Interviewer: The target is a putative pre-16S rRNA nuclease from the Microgenomates group, and the binder is a nanobody.

Target sequence: MKYLGIDFGLRRVGLATSDGELASPLKIIEGKNLKELIKKVLEESMGFDRIVVGMPEGKTGKMVNGFINNLKKHGLEVVEADETLSSREAQSIAVISGVSRKKRKFNDDKAAAIILQNYLDTL

Starting nanobody: EVQLVESGGGLVQAGESLRLSCAASGSIASASRVGWYRQPPGKQREGVAAIFGFDITVYAESVKGRFAISKANAKNTVYLQMNSLRPEDTAVYYCKVFIDSESYWGQGTQVTVSS

Predicted starting complex, target first:
């Protein structure tokens, strides 16, 4: 079973891949608008059996819910990963952010890999 | 259970066209996704083209502008029009449909493009 991990953002989407054991960063895709991002996600999803989307809490969770529902309406098998970030995962993300003073889009695919790995570890 | 039978493959020269057909034994009107995949010699199977919900079509970068996927629900058939064929398009082509959260595969049809 092939898995695609997703860290959703309104202009950028981080992607990760796994054959079921180890998640690794795949790529970051960008779009001018949500419609373009959705189409690019659909294109990347063709080779995958299950899509794992990180579900953060709060207002961001509502936007991610809309993204997930859109993917499901297009016929993708989507599962939500519990993204009440653990204290360890939150510390890892905070350390990476604290080391880099510039916001860099290179972290989106690493975040997608963390999301996917956490999901796989629960199986 | 839905059975899928691909046809229309064969040997062609570079620059020529082929049209693949995938006949389904049951209705595909309720399919959430239909698509074409290919396995080149000695390589893993890869996605070629798909129709998602709301008739959104997507293509692999290597075939954009040359291939066109379509479906005819009344005929329970999915098509792949392949234009401007190249030797690297040589592969076994498979159709796949998703119905009720299950996927079904055809047995494949060989396409060979000589230079």
């Amino acid at each position: 079973m092939k898995y695609l991990g997703i860290d959703f953002g309104l202009r950028r989407v981080g992607l990760a891949t796994s054959d079921g054991e180890l998640a690794s960063p795949l790529k970051i895709i960008e779009g001018k608008n949500l419609k373009e991002l959705i189409k690019k996600v659909l294109e990347e999803s063709m080779g995958f059996d299950r899509i794992v989307v990180g579900m953060p809490e709060g207002k961001t969770g509502k936007m991610v819910n809309g993204f997930i529902n859109n993917l499901k309406k297009h016929g993708l098998e989507v599962v939500e990963a519990d993204e009440t970030l653990s204290s360890r995962e939150a510390q890892s993300i905070a350390v990476i952010s604290g080391v880099s003073r510039k916001k860099r889009k290179f972290n989106d695919d690493k975040a997608a890999a963390i999301i996917l790995q956490n999901y796989l570890d629960t199986l | 259970e839905v059975q899928l039978v691909e046809s229309g493959g064969g040997l062609v020269q570079a620059g020529e066209s082929l049209r693949l057909s995938c006949a389904a034994s049951g209705s595909i009107a309720s399919a959430s996704r239909v698509g074409w995949y290919r396995q080149p010699p000695g390589k893993q199977r890869e996605g070629v083209a798909a129709i998602f919900g709301f008739d959104i079509t997507v293509y692999a970068e290597s075939v954009k502008g040359r291939f066109a996927i379509s479906k005819a629900n009344a005929k329970n058939t999915v098509y792949l029009q392949m234009n401007s064929l190249r030797p690297e398009d040589t592969a076994v082509y498979y159709c796949k449909v998703f119905i009720d959260s299950e996927s079904y595969w055809g047995q494949g049809t060989q396409v060979t493009v000589s230079s």

Where do they meet?

Designer: At two helical stretches of the target, around Leu42 and Met46 and around His74, and the loops following them. Numbering each chain sequentially, the nanobody starts with Phe52 and Val58 of CDR2 against these helices, while framework Tyr37 hydrogen-bonds to the target's Met46 backbone. All structures here are computed, so every binding effect is a prediction, not a measurement.

Interviewer: Could you say whether F98Y is favourable for binding?

Designer: Yes, it is predicted to be favourable. In CDR3, Phe98 has no steady contact, whereas tyrosine's added hydroxyl allows a hydrogen bond to target Asp49. Binder Arg33 also gains bonds to the target's Ser45 and Phe48 backbone, and binder Ser32 meets target Gly75. This mutant becomes the baseline.

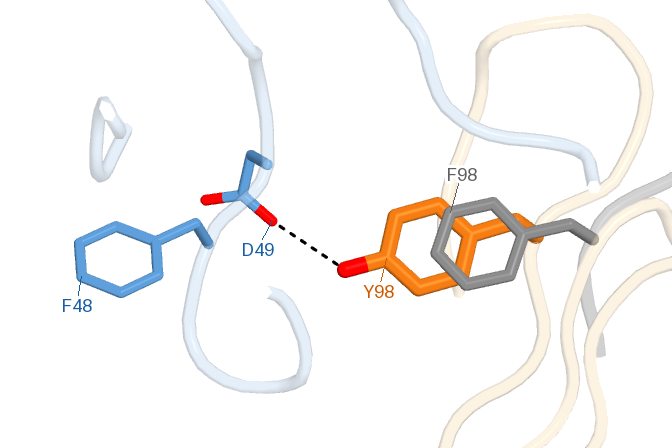
F98Y is shown with the old side chain gray, the new one orange, and target Phe48 and Asp49 blue. The close-ups each come from a single predicted structure, whose polar contacts are dashed; the text follows the consensus of the predictions, so the two can differ.

Interviewer: Does T57Q with V58E compromise binding relative to that baseline?

Designer: Yes, severely, in the prediction. Binder Thr57 has a backbone hydrogen bond with target Lys39, and Val58 rests against target Lys39, Leu42, Glu43 and Met46. The mutant cannot be placed reliably. Glutamate may suit neither that greasy patch nor the nearby acid, but the swaps aren't separated.

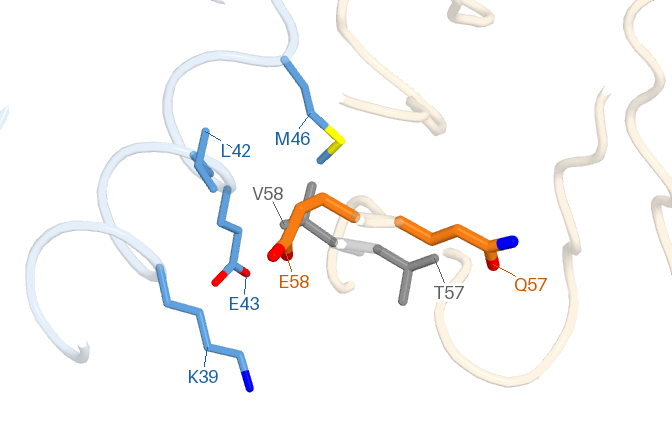
T57Q and V58E appear beside target Lys39, Leu42, Glu43 and Met46.

Interviewer: Suppose Y59L is introduced. What happens to binding?

Designer: It is expected to weaken. In CDR2, Tyr59 only grazes target Glu43 and Met46, and leucine still grazes Met46. Such faint contacts don't explain the loss.

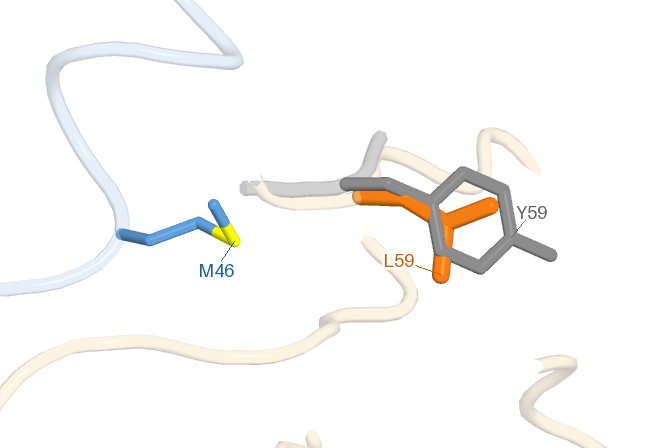
Y59L is shown near target Met46.

Interviewer: Verdict on S32W with F52Y?

Designer: Highly detrimental, as modelled. Ser32 in CDR1 lies against target Gly75, and binder Phe52 against target Leu42, Met46, His74 and Leu76. No dependable complex emerges for the mutant. Both side chains grow, so crowding is plausible, though neither can be blamed alone.

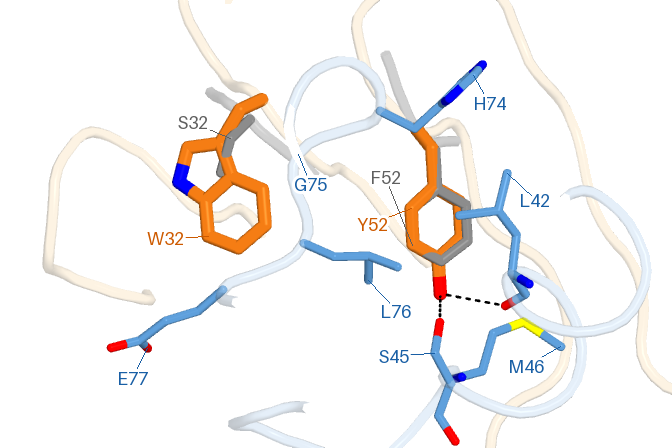
S32W and F52Y appear with target residues including Leu42, Met46, Gly75 and Leu76.

Interviewer: True or false: G53K boosts affinity.

Designer: True, predicted affinity goes up. This CDR2 position keeps its backbone-to-backbone hydrogen bond with target His74, and lysine adds packing against His74 and Gly75. Its long hydrocarbon stem probably supplies surface that glycine lacks. Although binder Phe54 loses touch with His74, this is the new baseline.

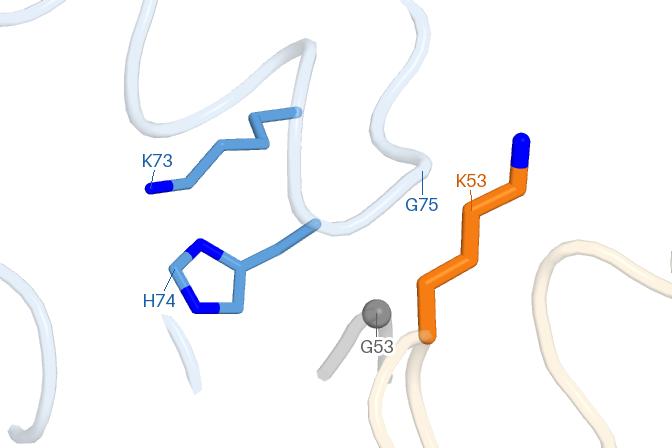
G53K is shown beside target Lys73, His74 and Gly75.

Interviewer: Pick the word for the F52L mutant's binding: stronger or weaker?

Designer: Weaker, by a wide computed margin. Binder Phe52 touches target Leu42, Met46 and Leu76, while leucine reaches Leu42 and His74. Binder Arg33 picks up Leu76 but loses its bond to the Met46 backbone. Hydrophobicity alone seems insufficient here without the ring's reach.

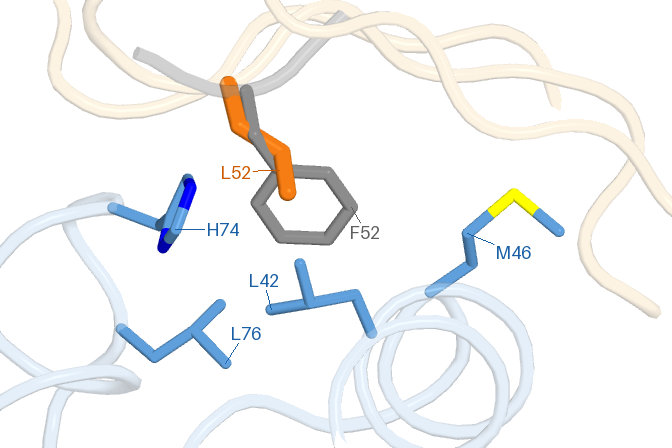
F52L appears among target Leu42, Met46, His74 and Leu76.

Interviewer: Is F52I with K53E a favourable change?

Designer: No, it is predicted to be very unfavourable. Binder Phe52 covers the hydrophobic patch and Lys53 lies along target His74 and Gly75, but the mutant has no trustworthy placement. Losing the ring could matter, as F52L suggests, and so could reversing the charge.

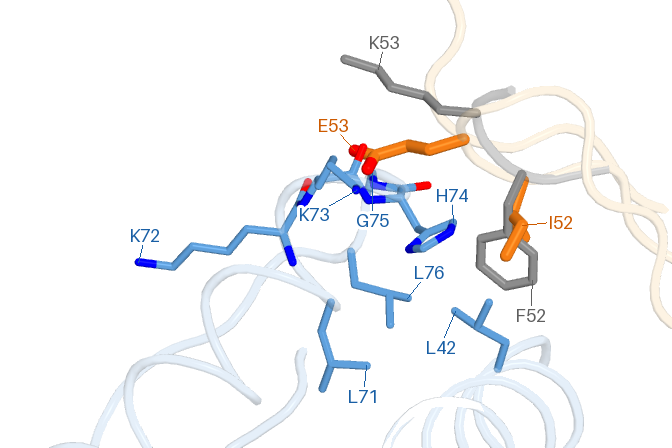
F52I and K53E are laid onto the earlier design's pose, near target Leu42, His74, Gly75 and Leu76.

Interviewer: Does Y98H compromise binding?

Designer: Yes, modelled binding falls sharply. Binder Tyr98 touches and hydrogen-bonds to target Asp49, whereas histidine merely brushes target Gly75, perhaps being too short to hold the aspartate. Binder Arg33 and Lys53 also lose their bonds to the target backbone at Phe48 and His74, respectively.

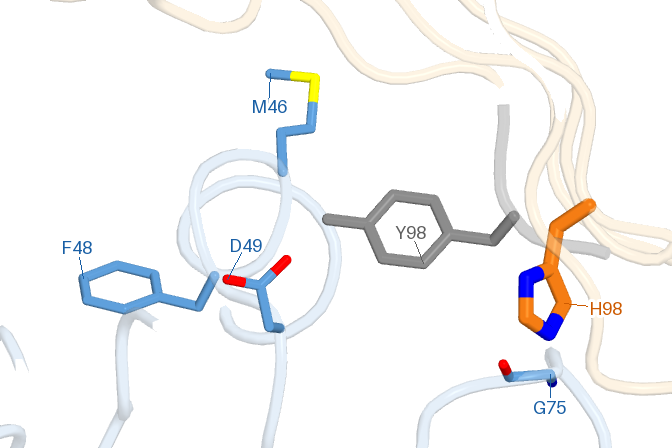
Y98H is shown with target Met46, Phe48, Asp49 and Gly75.

Interviewer: Suppose V58L and S103I go in together. What happens?

Designer: Predicted binding weakens greatly. In CDR3, Ile103 packs against target Asp49, which serine only skims. Binder Leu58 keeps target Leu42 and Met46 but drops Glu43. Elsewhere, binder Ser32 leaves target Gly75, Phe52 leaves Leu42, and Lys53 loses its backbone bond. That suggests a shifted fit, which either swap could cause.

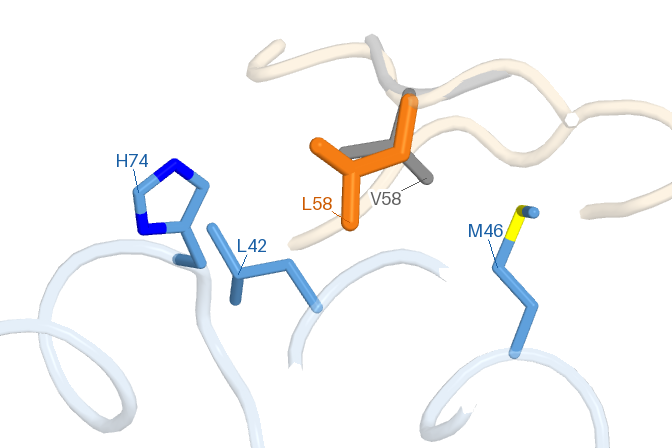
V58L is shown with the old binder laid onto the new pose, beside target Leu42, Met46 and His74.

Interviewer: Your verdict on V58N with Y59K?

Designer: Strongly detrimental in the prediction, with no reliable bound arrangement. Binder Val58 sits on target Leu42, Glu43 and Met46, while Tyr59 hardly reaches Met46. Polar asparagine is probably a poor cover for that largely greasy surface, though replacing Tyr59 may contribute.

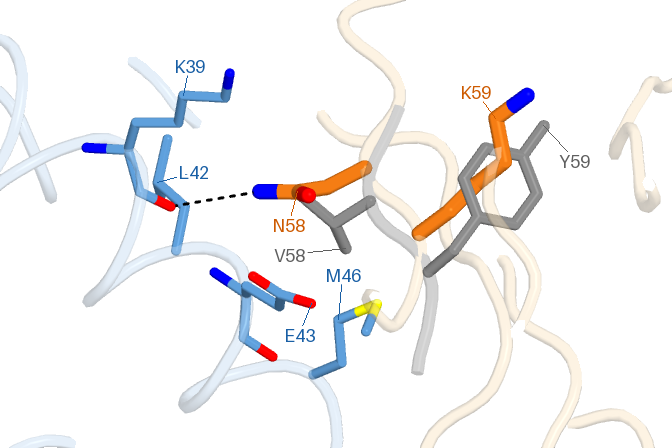
V58N and Y59K appear near target Lys39, Leu42, Glu43 and Met46.

Interviewer: True or false: K53I with I56M raises affinity.

Designer: False; computed affinity goes down. Binder Ile53 keeps lysine's contacts with target His74 and Gly75, and Met56 in CDR2 keeps His74 while adding target Lys39. The contacts leave the decline unexplained.

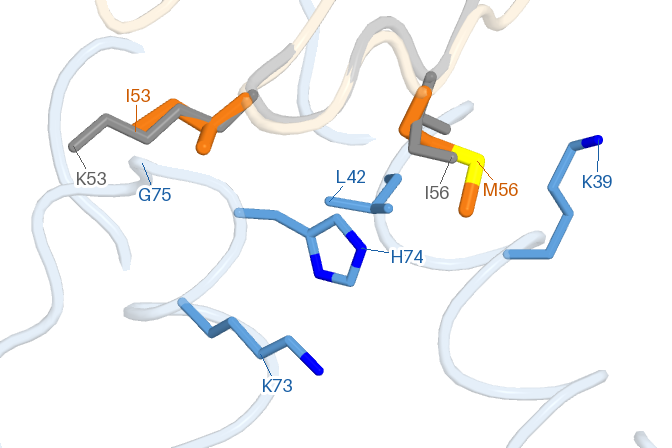
K53I and I56M are shown with target residues including Lys39, His74 and Gly75.

Interviewer: Stronger or weaker for F52Y with F54L?

Designer: Stronger, as predicted, and both swaps join the baseline. Binder Tyr52 keeps target Leu42 and Leu76, trades packing on Met46 for His74, and hydrogen-bonds to the Leu42 and Met46 backbone. Leu54 in CDR2 touches target His74 as well as the Lys73 that phenylalanine reaches. A ring with a polar anchor plausibly helps, but the credit belongs to the pair.

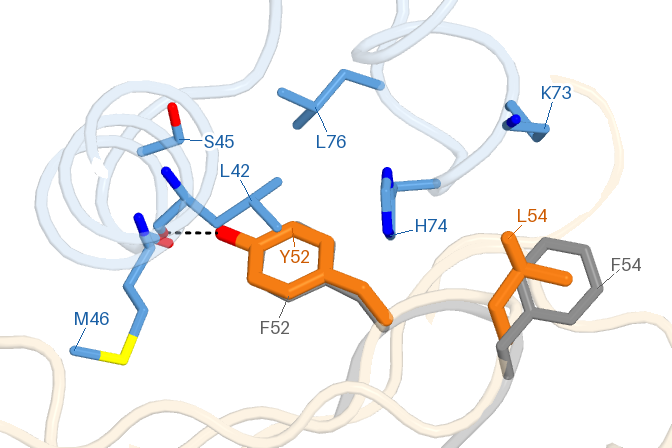
F52Y and F54L appear with target residues including Leu42, Met46, Lys73 and His74.

Interviewer: Could you say whether S32Y with Y52D is favourable?

Designer: No, it is modelled as very unfavourable. Binder Ser32 fits against target Gly75 and Tyr52 supplies packing and backbone bonds, while the mutant finds no convincing position. Aspartate puts a charge at a hydrophobic patch, and tyrosine may crowd Gly75; either could be responsible.

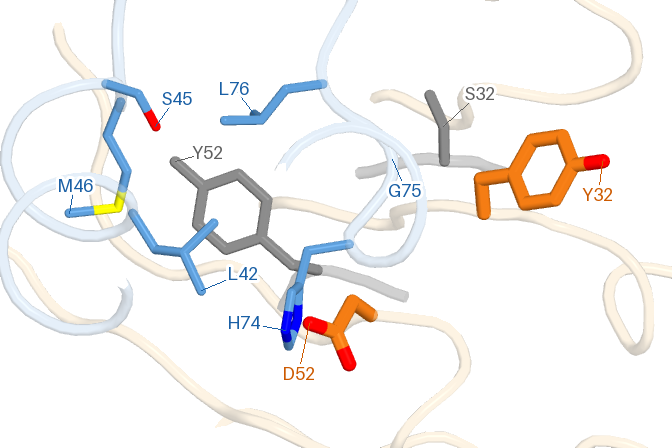
S32Y and Y52D are shown near target Leu42, Met46, Gly75 and Leu76.

Interviewer: Does S32T compromise binding relative to the baseline?

Designer: No, predicted binding roughly matches it. Threonine rests on target Gly75 as serine does, so the extra methyl seems tolerated without adding anything. The baseline keeps Ser32.

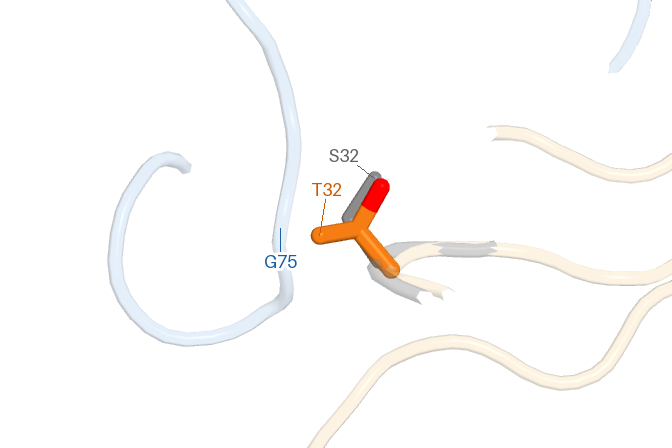
S32T appears beside target Gly75.

Interviewer: Suppose the binder takes R33N. What then?

Designer: Expect much weaker binding. Arg33 in CDR1 hydrogen-bonds to the target backbone at Ser45, Met46 and Phe48, while asparagine holds no lasting contact. Arginine's length and positive charge probably suit the carbonyls where this helix ends. Binder Tyr98 also loses its bond to target Asp49, and binder Tyr37 moves its bond from target Met46 to Gly47.

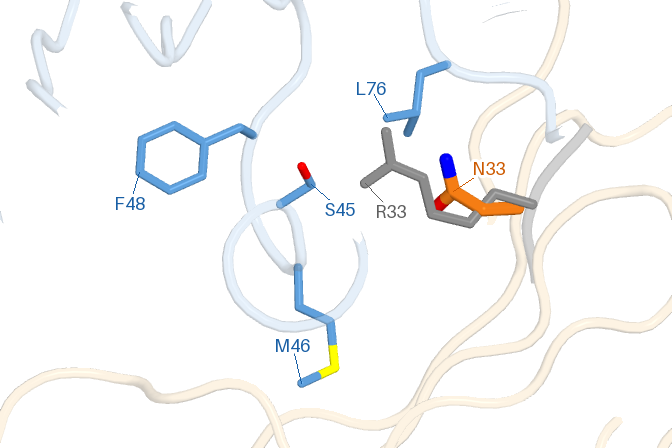
R33N is shown with target Ser45, Met46, Phe48 and Leu76.

Interviewer: Verdict on V58I with Y98F?

Designer: Detrimental, as computed. Binder Ile58 keeps valine's contacts except target Lys39, and Phe98 touches target Asp49 without the hydrogen bond. Despite some new contacts elsewhere, binder Lys64 loses its salt bridge to target Glu43, and Arg33 its bond to target Met46. A cost for removing the hydroxyl fits F98Y, though isoleucine may share the blame.

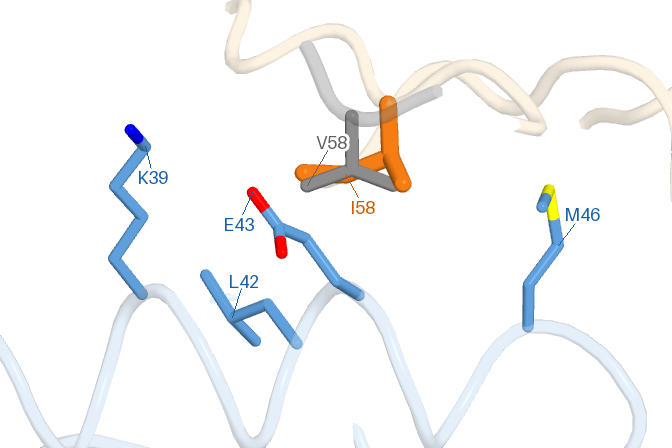
V58I appears beside target Lys39, Leu42, Glu43 and Met46.

Interviewer: True or false: Y52G with Y59R boosts affinity.

Designer: False; predicted affinity drops steeply, and the mutant's placement is uncertain. Glycine removes the ring lying against target Leu42, His74 and Leu76, along with its hydroxyl. That seems the likelier cause, since binder Tyr59 only skims target Met46, but Y59L warns against dismissing that position.

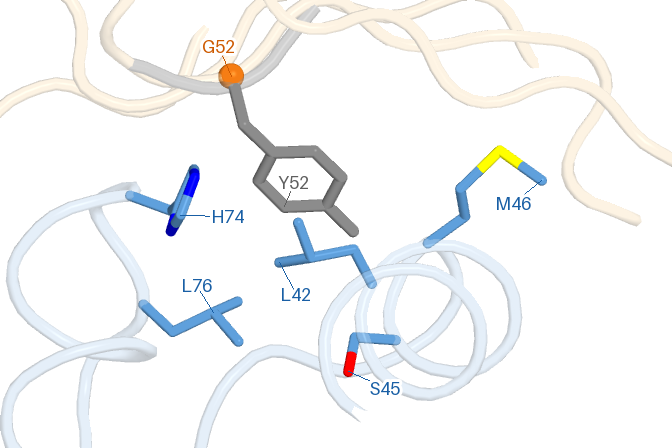
Y52G is laid onto the earlier design's pose, near target Leu42, Met46, His74 and Leu76.

Interviewer: Which design comes out best overall?

Designer: The one carrying F52Y, G53K, F54L and F98Y, which is predicted to bind far better than the start and has a confidently modelled interface.

Its sequence: EVQLVESGGGLVQAGESLRLSCAASGSIASASRVGWYRQPPGKQREGVAAIYKLDITVYAESVKGRFAISKANAKNTVYLQMNSLRPEDTAVYYCKVYIDSESYWGQGTQVTVSS

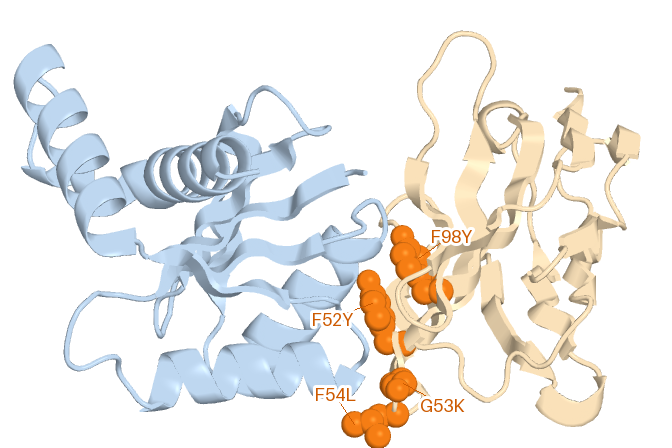
The final complex is shown with the target pale blue, the binder pale orange, and side chains differing from the start as orange spheres.

Interviewer: So what does this target want from a binder?

Designer: The predictions favour a hydrophobic centre secured by hydrogen bonds. At binder position 52 they favour an aromatic ring against target Leu42 and Leu76, best as tyrosine paired with Leu54, with compact Val58 covering target Leu42 and Met46. Around that, they favour long, positive Arg33 and framework Tyr37 on the backbone near target Met46, Lys53 along target His74 and Gly75, and Tyr98 bonding to target Asp49. Binder Lys64 and Lys96 add salt bridges to target Glu43 and Asp49, respectively.

They argue against shortening Arg33, losing the ring at 52 or the hydroxyl at 98, and replacing Tyr59 despite its faint contact. On the less certain evidence of paired swaps, they also favour keeping position 32 small and avoiding polar or larger side chains at 58.